# Designing a minibinder against a Double-GTPase 1 domain-containing protein

The target was a Double-GTPase 1 domain-containing protein from Burkholderiaceae, or possibly one domain of it.

Target sequence: MTQKLVIAGMPDSGKSTFIIALRHLLISQDVATQLRASRLSASEKHLNKLEQKWLACEPLKRTEQLEEEWVSFFVVKDGDATEAQIVLPDFSGEAFRRPAATGNCSTETARMLAELDGMLLFTNADRGADDVRLEALDVLADDATDTDGDASKSEDASHQDTSRNDESDDRSASELSVPFDPINMPEEPLVVELLQILNRRPRIPTKRSLAVIVSAWDAVEDSGMSPTQWLELHRPMLWQYLENNADLWEIRVYGVSAQGGKLPEEKSALQAKVPGQRVQIVGHNAHPHDLTAPIDWLMTSSGSPGT

Starting binder: MKPEEGFTYYSRAKTKESVLKSIEVLAEKYGPYLRMIYTPDLLKEFSEEDLKEMRKLAEKYGVELIIE

Backbone model:
Amino acid sequence: MTQKLVIAGMPDSGKSTFIIALRHLLISQDVATQLRASRLSASEKHLNKLEQKWLACEPLKRTEQLEEEWVSFFVVKDGDATEAQIVLPDFSGEAFRRPAATGNCSTETARMLAELDGMLLFTNADRGADDVRLEALDVLADDATDTDGDASKSEDASHQDTSRNDESDDRSASELSVPFDPINMPEEPLVVELLQILNRRPRIPTKRSLAVIVSAWDAVEDSGMSPTQWLELHRPMLWQYLENNADLWEIRVYGVSAQGGKLPEEKSALQAKVPGQRVQIVGHNAHPHDLTAPIDWLMTSSGSPGT
Amino acid sequence: MKPEEGFTYYSRAKTKESVLKSIEVLAEKYGPYLRMIYTPDLLKEFSEEDLKEMRKLAEKYGVELIIE
Repeated sequence: MTQKLVIAGMPDSGKSTFIIALRHLLISQDVATQLRASRLSASEKHLNKLEQKWLACEPLKRTEQLEEEWVSFFVVKDGDATEAQIVLPDFSGEAFRRPAATGNCSTETARMLAELDGMLLFTNADRGADDVRLEALDVLADDATDTDGDASKSEDASHQDTSRNDESDDRSASELSVPFDPINMPEEPLVVELLQILNRRPRIPTKRSLAVIVSAWDAVEDSGMSPTQWLELHRPMLWQYLENNADLWEIRVYGVSAQGGKLPEEKSALQAKVPGQRVQIVGHNAHPHDLTAPIDWLMTSSGSPGT
Repeated sequence: MKPEEGFTYYSRAKTKESVLKSIEVLAEKYGPYLRMIYTPDLLKEFSEEDLKEMRKLAEKYGVELIIE
């Protein structure tokens, strides 16, 4: 029996780095893992290229993310006939677009949602309060790099004290009066809408398992917070939804650093480690470096539907 | 409001504290774009004063509050 586990999250939420690091662990076995590969996916050439960049401690460019092509892994638990397929669908951001703005789900998305046994949901700890529309962020970054070329764009932004605001785009986007666009909705409403779609409609709700992966955990690990405490503090809408819907979602929250540190600042230190030992995971007594731990939990929870 | 003009939150909160907290947390950031749906069964322990407080809080932030 093969369970289907889906990876979901906004663009740049750390999904690609996680998949690359996970693939390294499953193939190299340079650290102990609770799960092992049962078979490999067909997308090996692209993954091999990205793994070489990860091994060399080179950051992935935005154009190198896995979101353009679906990827899957098959894993098994030792001494158990249960297999899981971990799927990253080719959503190119569509999984997090509102159904009303893009129409209903595609046939492929509807099939995936119907077959889903569990989910890994990624949110990036190295992003501030996440009210910034991700597509607007790319535009703001381009504007910043192009400011020297046209400083005479007379925005008369007199009395706009942008120097007091951190350059976090949360506040800038709101103060720029960007019209609400359902496609550019902030992360938390989009994620909550997805979760509601998964549990909505006249079907008997079945409690499902959700592993929340707080990525880039190395950026916040010195805060002293657990991943669960971090999520409650920094993703309060998502946390409140999960708390109020505990009859529909069984959750765990993990902190993960699939890169192991900031690049390029920590490149030399990371290159000195066995590659699997760069990876960090915290939460729920996960063994050191073992990125299969959330997946192992999802396989156990989904195989026991809690009757 | 039409579905494409905002988003819908189906609340399963059952206590007065959870309900009011949900409205306050969500409405401050998203109020004009937020529709909150409750079922009568979820609110069966609420007094008429509790319901009035809920509706006042939602109206303050422009949240469309629906009990159905």

All structures and outcomes were computed rather than measured, with each effect judged by comparing predicted interfaces.

## The first strand, the first helix and the loop between them

The first candidate, K21N, was by all predicted appearances a non-event for binding. Lys21, in the binder's first helix, only grazed the target's Gln240, and asparagine did likewise, so length and charge probably mattered little there. The starting sequence remained the working design.

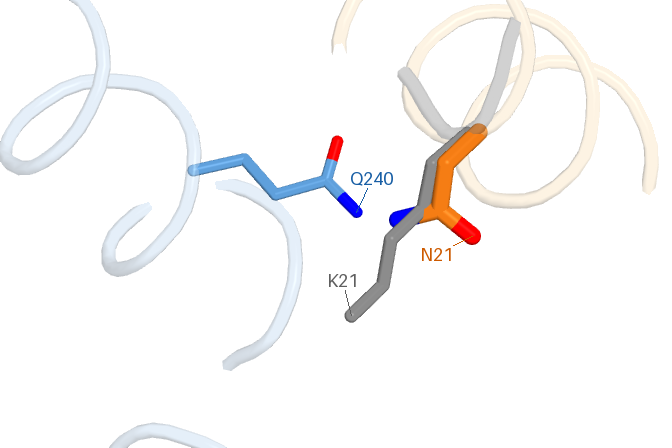
K21N beside target Gln240, with the old binder laid onto the new pose, the old side chain in gray, the new one in orange and the target in blue. Each close-up shows one of several predicted models, with close polar atoms joined by dashes; the text follows the consensus of the predictions, so the two can differ.

Set against the working design, the R12M candidate was predicted to bind far more weakly. Arg12, in the loop after the binder's first strand, had rested against target Asn245 and Leu248 and formed a salt bridge with Asp247. Uncharged methionine kept only the packing on Asn245. Binder Lys14 took over the salt bridge, but apparently could not replace arginine's combination of charge and packing.

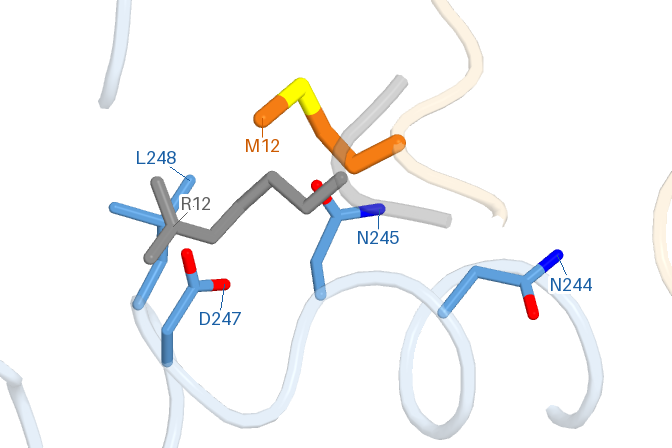
R12M with target Asn244, Asn245, Asp247 and Leu248.

Swapping in F7I, Y9E and S18T gave a far weaker predicted binder, with no reliable placement on the target. In the binder's first strand, Phe7 had lain against target Met185, Pro189 and Met237, and Tyr9 against target Val192 and Tyr241. Ser18, in the binder's helix, had merely brushed target Asn244. Removing the rings and bringing a charge to a hydrophobic surface were plausible causes, though neither was isolated.

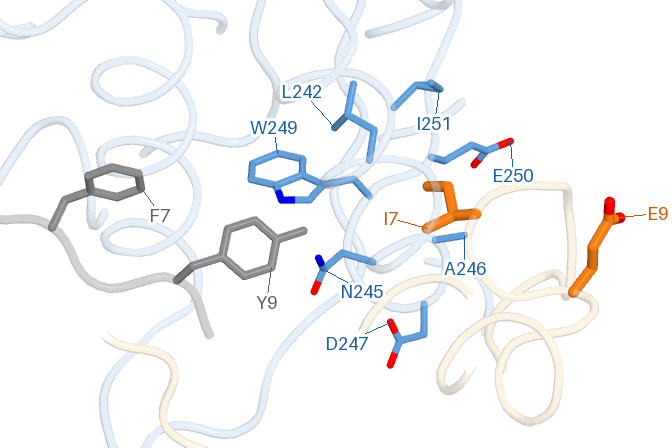
F7I and Y9E laid onto the earlier pose, with target residues including Leu242, Asn245, Asp247 and Trp249.

Toward this target, the candidate with R12K, S22W and K29Y was modelled as a far worse binder than the working design, and its pose was uncertain. Lysine kept the charge of binder Arg12 but lacked its broad guanidinium group. In the binder's helix, bulky tryptophan replaced the Ser22 that had hydrogen-bonded to target Gln240 and Asn244, while Lys29 had scarcely reached target Glu188. Crowding at position 22 was one possible explanation.

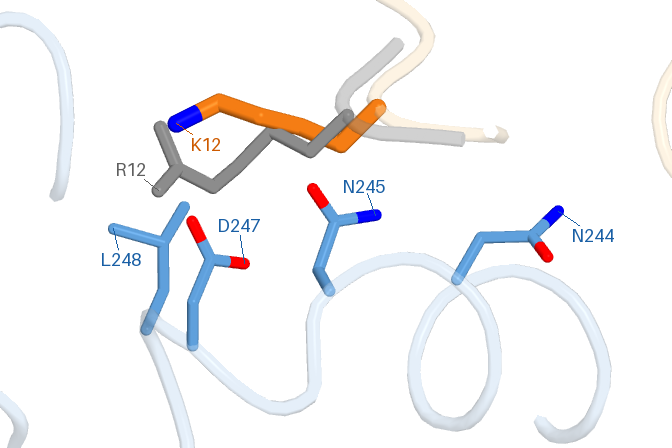
R12K with target Asn244, Asn245, Asp247 and Leu248.

## The N-terminal loop and the adjoining strand

For the E4I candidate, predicted affinity declined. Glu4, in the binder's N-terminal loop, had skimmed target Ala100 and Pro182. Isoleucine found no lasting contact, while binder Tyr33 gained packing against target Leu134. These small changes did not explain the decline.

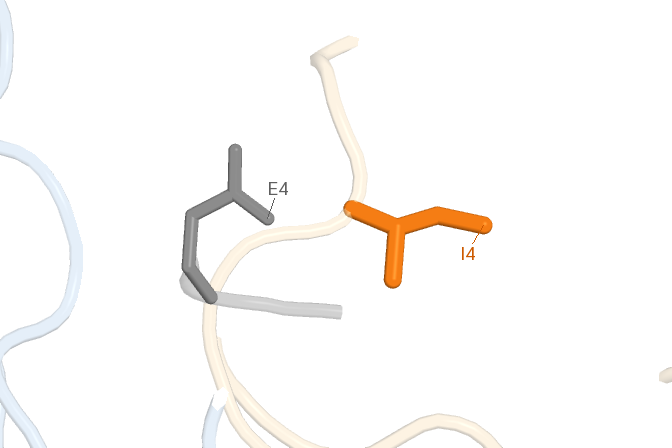
E4I, with the old binder laid onto the new pose and no target residue near enough to draw.

Together, Y9S, Y10E and K21Q seemed to hurt predicted binding badly, leaving no dependable pose. Serine was too small to cover target Val192 and Tyr241 as binder Tyr9 had. Binder Tyr10 had made a backbone hydrogen bond to target Gln196, and had both packed against and hydrogen-bonded to target Arg200. Since position 21 had tolerated asparagine, the strand mutations were the likelier cause.

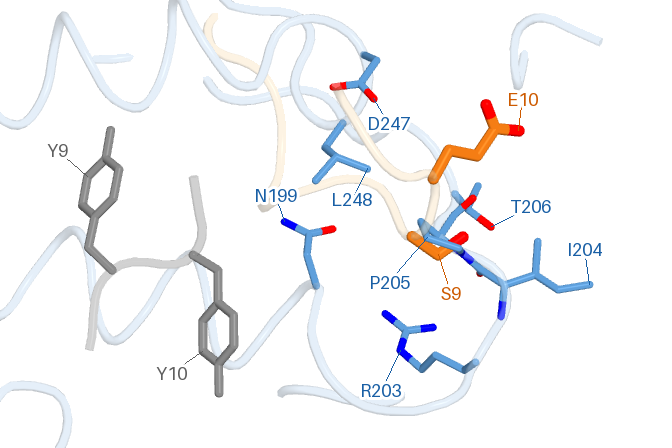
Y9S and Y10E laid onto the earlier pose, with target residues including Asn199, Arg203, Asp247 and Leu248.

As the prediction had it, the combination of G6E, A13S and Y33N was a large loss for binding. Previously, binder Gly6 had hydrogen-bonded through its backbone to target Arg98, binder Ala13 had sat against target Asn244, and Tyr33 in the binder's helix had met target Phe180. The candidate could not be placed confidently, so no single mutation could be blamed.

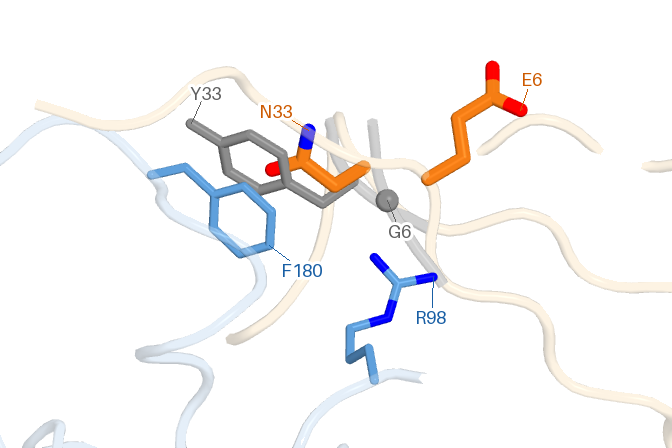
G6E and Y33N laid onto the earlier pose, with target Arg98 and Phe180.

Compared with the working design, still the starting sequence, the G6S candidate was expected to bind more weakly. Serine lost the backbone hydrogen bond to target Arg98 and only lightly touched Pro182. Because serine has the same backbone groups as glycine, the loss suggested a change in loop shape that brought little in return.

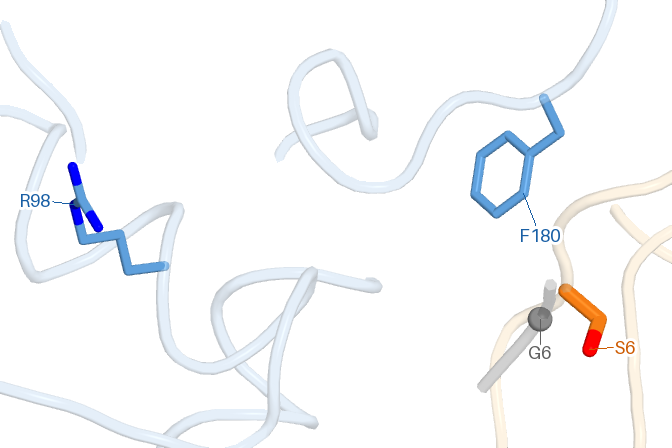
G6S with target Arg98 and Phe180.

With E4M, F7L and Y9M swapped in, the binder ended up weaker in the prediction. The pose shifted, bringing binder Met4 against target Phe180 and binder Tyr33 against target Met185. In the strand, however, Leu7 only grazed target Glu193, and Met9 sat loosely near target Val192, Gln196 and Tyr241. Hydrophobicity alone appeared insufficient to replace the broad aromatic rings, although the mutations were not separated.

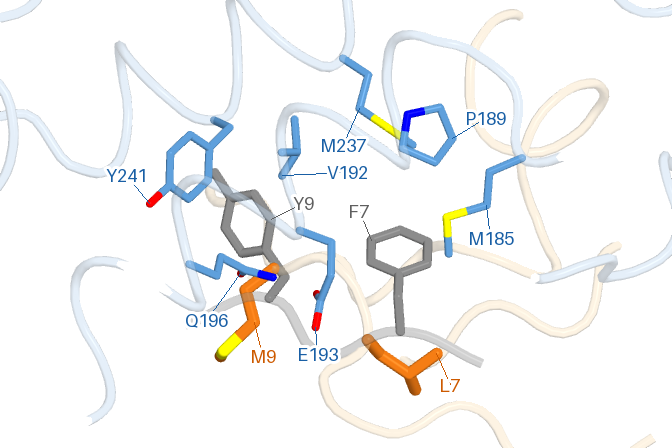
F7L and Y9M with target residues including Met185, Pro189, Val192, Glu193 and Tyr241.

On this target, the G6P candidate was predicted to be a better binder than the working design, and replaced it. Proline kept the backbone hydrogen bond to target Arg98. As the pose shifted, the backbone of binder Glu5 also bonded to that arginine, and binder Phe7 gained packing on target Arg98 and Pro186 while leaving Met237. Binder Ala13 and Tyr33 lost their packing on target Asn244 and Phe180, respectively. Proline restricts backbone rotation and may have steadied the loop in a useful shape.

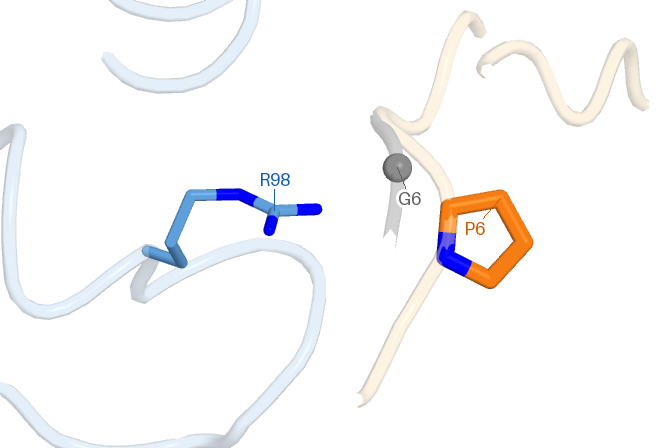
G6P beside target Arg98, with the old binder laid onto the new pose.

## The helix and strand faces and the flanking loop

For the candidate carrying L26E, Y33F and L34A, computed affinity fell sharply, and no trustworthy pose emerged. In the working design, Leu26 of the binder's helix packed against target Met237 and Gln240, where a carboxylate would probably be costly to bury. Binder Tyr33 now lay against target Leu134 and Asp138, hydrogen-bonding to the latter, which phenylalanine's side chain cannot do. Leu34, in the binder's second strand, hardly met target Met237 but might have supported the fold. The individual costs remained unknown.

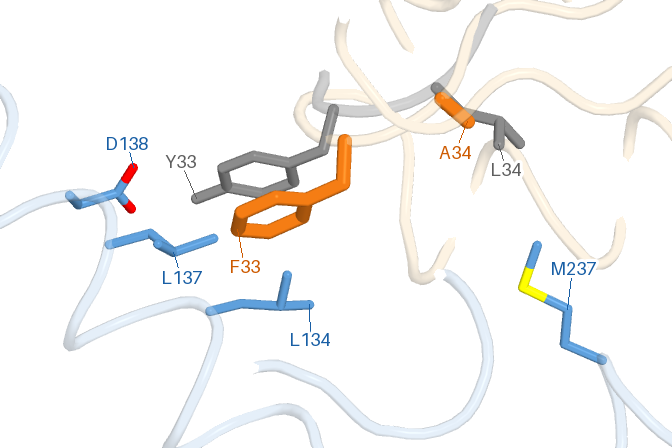
Y33F and L34A laid onto the earlier pose, with target Leu134, Leu137, Asp138 and Met237.

The M1G, Y9F and Y10I mutations seemed to help predicted binding, and all joined G6P in the working design. Where binder Tyr9 had packed only on target Tyr241, Phe9 also reached Met237 and Gln240, perhaps because the ring fitted more closely without its hydroxyl. Binder Ile10, whose branched side chain suits a strand, traded packing on target Arg200 for Gln196, kept the backbone hydrogen bond to Gln196 and added another to Asn245. Binder Gly1 gave up methionine's contact with target Ala141.

Nearby, binder Ser11 gained a hydrogen bond to target Asn244. Binder Arg12 now bonded to target Asn245 through its backbone instead of its side chain and packed against Asp247, while binder Phe7 lost contact with target Leu190. The strand appeared better seated overall, but the credit belonged to the set.

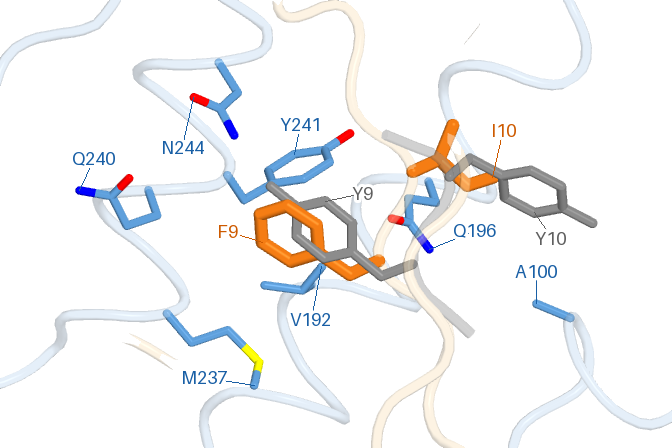
Y9F and Y10I with target residues including Gln196, Met237, Gln240, Tyr241 and Asn244.

Judged by the prediction, P6K, F9V and Y30I amounted to a heavy loss for binding, with the pose unresolved. Lysine removed proline's restraint on the binder's loop, and valine offered much less surface than Phe9. Tyr30, in the binder's helix, had packed against target Asp130, Leu134, Pro189 and Met237 while hydrogen-bonding to Asp130 and Glu188, a double role that isoleucine cannot fill. Any of these losses could have contributed.

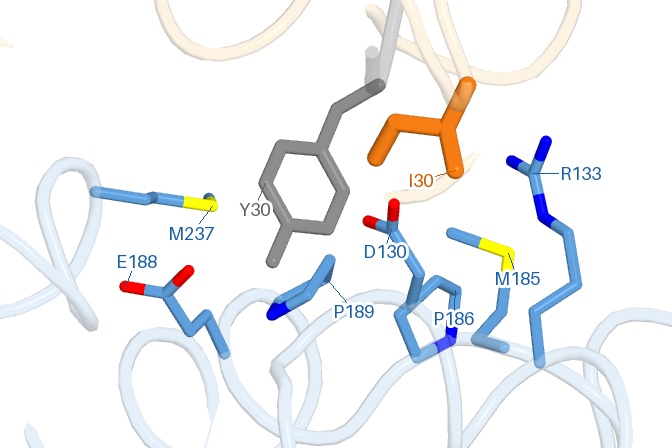
Y30I with target residues including Asp130, Glu188, Pro189 and Met237.

Side by side, the candidate with E5R, P6D and I10A and the working design were predicted to bind about equally, so these mutations were not kept. The pose shifted, and binder positions 5, 6 and 7 lost their contacts with target Arg98. Binder Thr8 and Ala13 also lost backbone hydrogen bonds to target Glu193 and Asn244, respectively.

In apparent compensation, binder Arg5 formed a salt bridge with target Asp138 and leaned on Phe180, while binder Phe7 and Lys29 gained packing on target Leu134 and Asp130, respectively. Binder Ala10 retained isoleucine's contacts, suggesting that this position worked largely through its backbone.

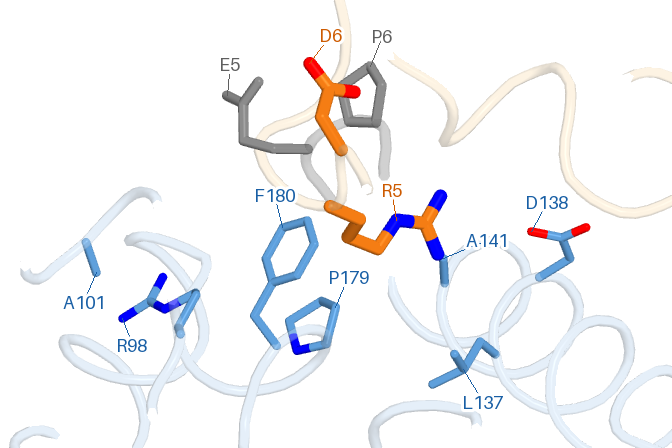
E5R and P6D with target residues including Arg98, Leu137, Asp138 and Phe180.

## The whole interface

The best design carried M1G, G6P, Y9F and Y10I. It was predicted to bind far better than the start, with a confidently modelled interface.

Final binder: GKPEEPFTFISRAKTKESVLKSIEVLAEKYGPYLRMIYTPDLLKEFSEEDLKEMRKLAEKYGVELIIE

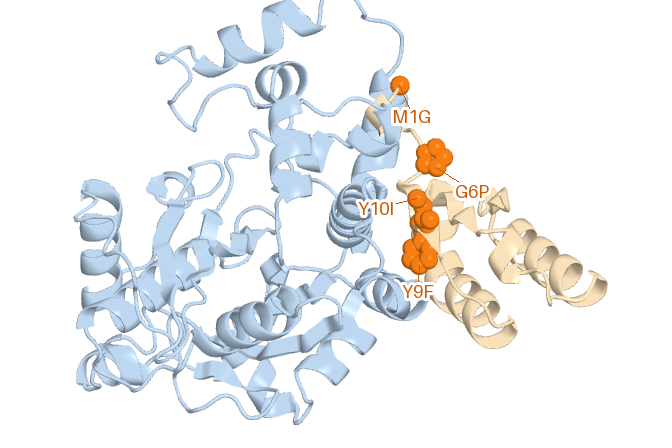
The final complex, with the target pale blue, the binder pale orange and the side chains that differ from the start as orange spheres.

The predictions favored a binder strand whose backbone hydrogen-bonded to target Glu193, Gln196 and Asn245, with aromatic rings at binder positions 7 and 9. Before the strand, they preferred proline at position 6 to glycine or serine, although a loop with different contacts did about as well. After it, they favored Arg12, which both packed against the target and paired with its Asp247.

Along the binder's helix, the favored design kept a small polar Ser22, a hydrophobic Leu26, and tyrosines at 30 and 33 that combined packing with hydrogen bonds to target carboxylates. The predictions argued directly against methionine at binder position 12 and isoleucine at 4. Less certainly, because those mutations came in groups, they argued against removing the rings at 7, 9 or 30, adding bulk at 22, or placing acidic side chains at 9 or 26.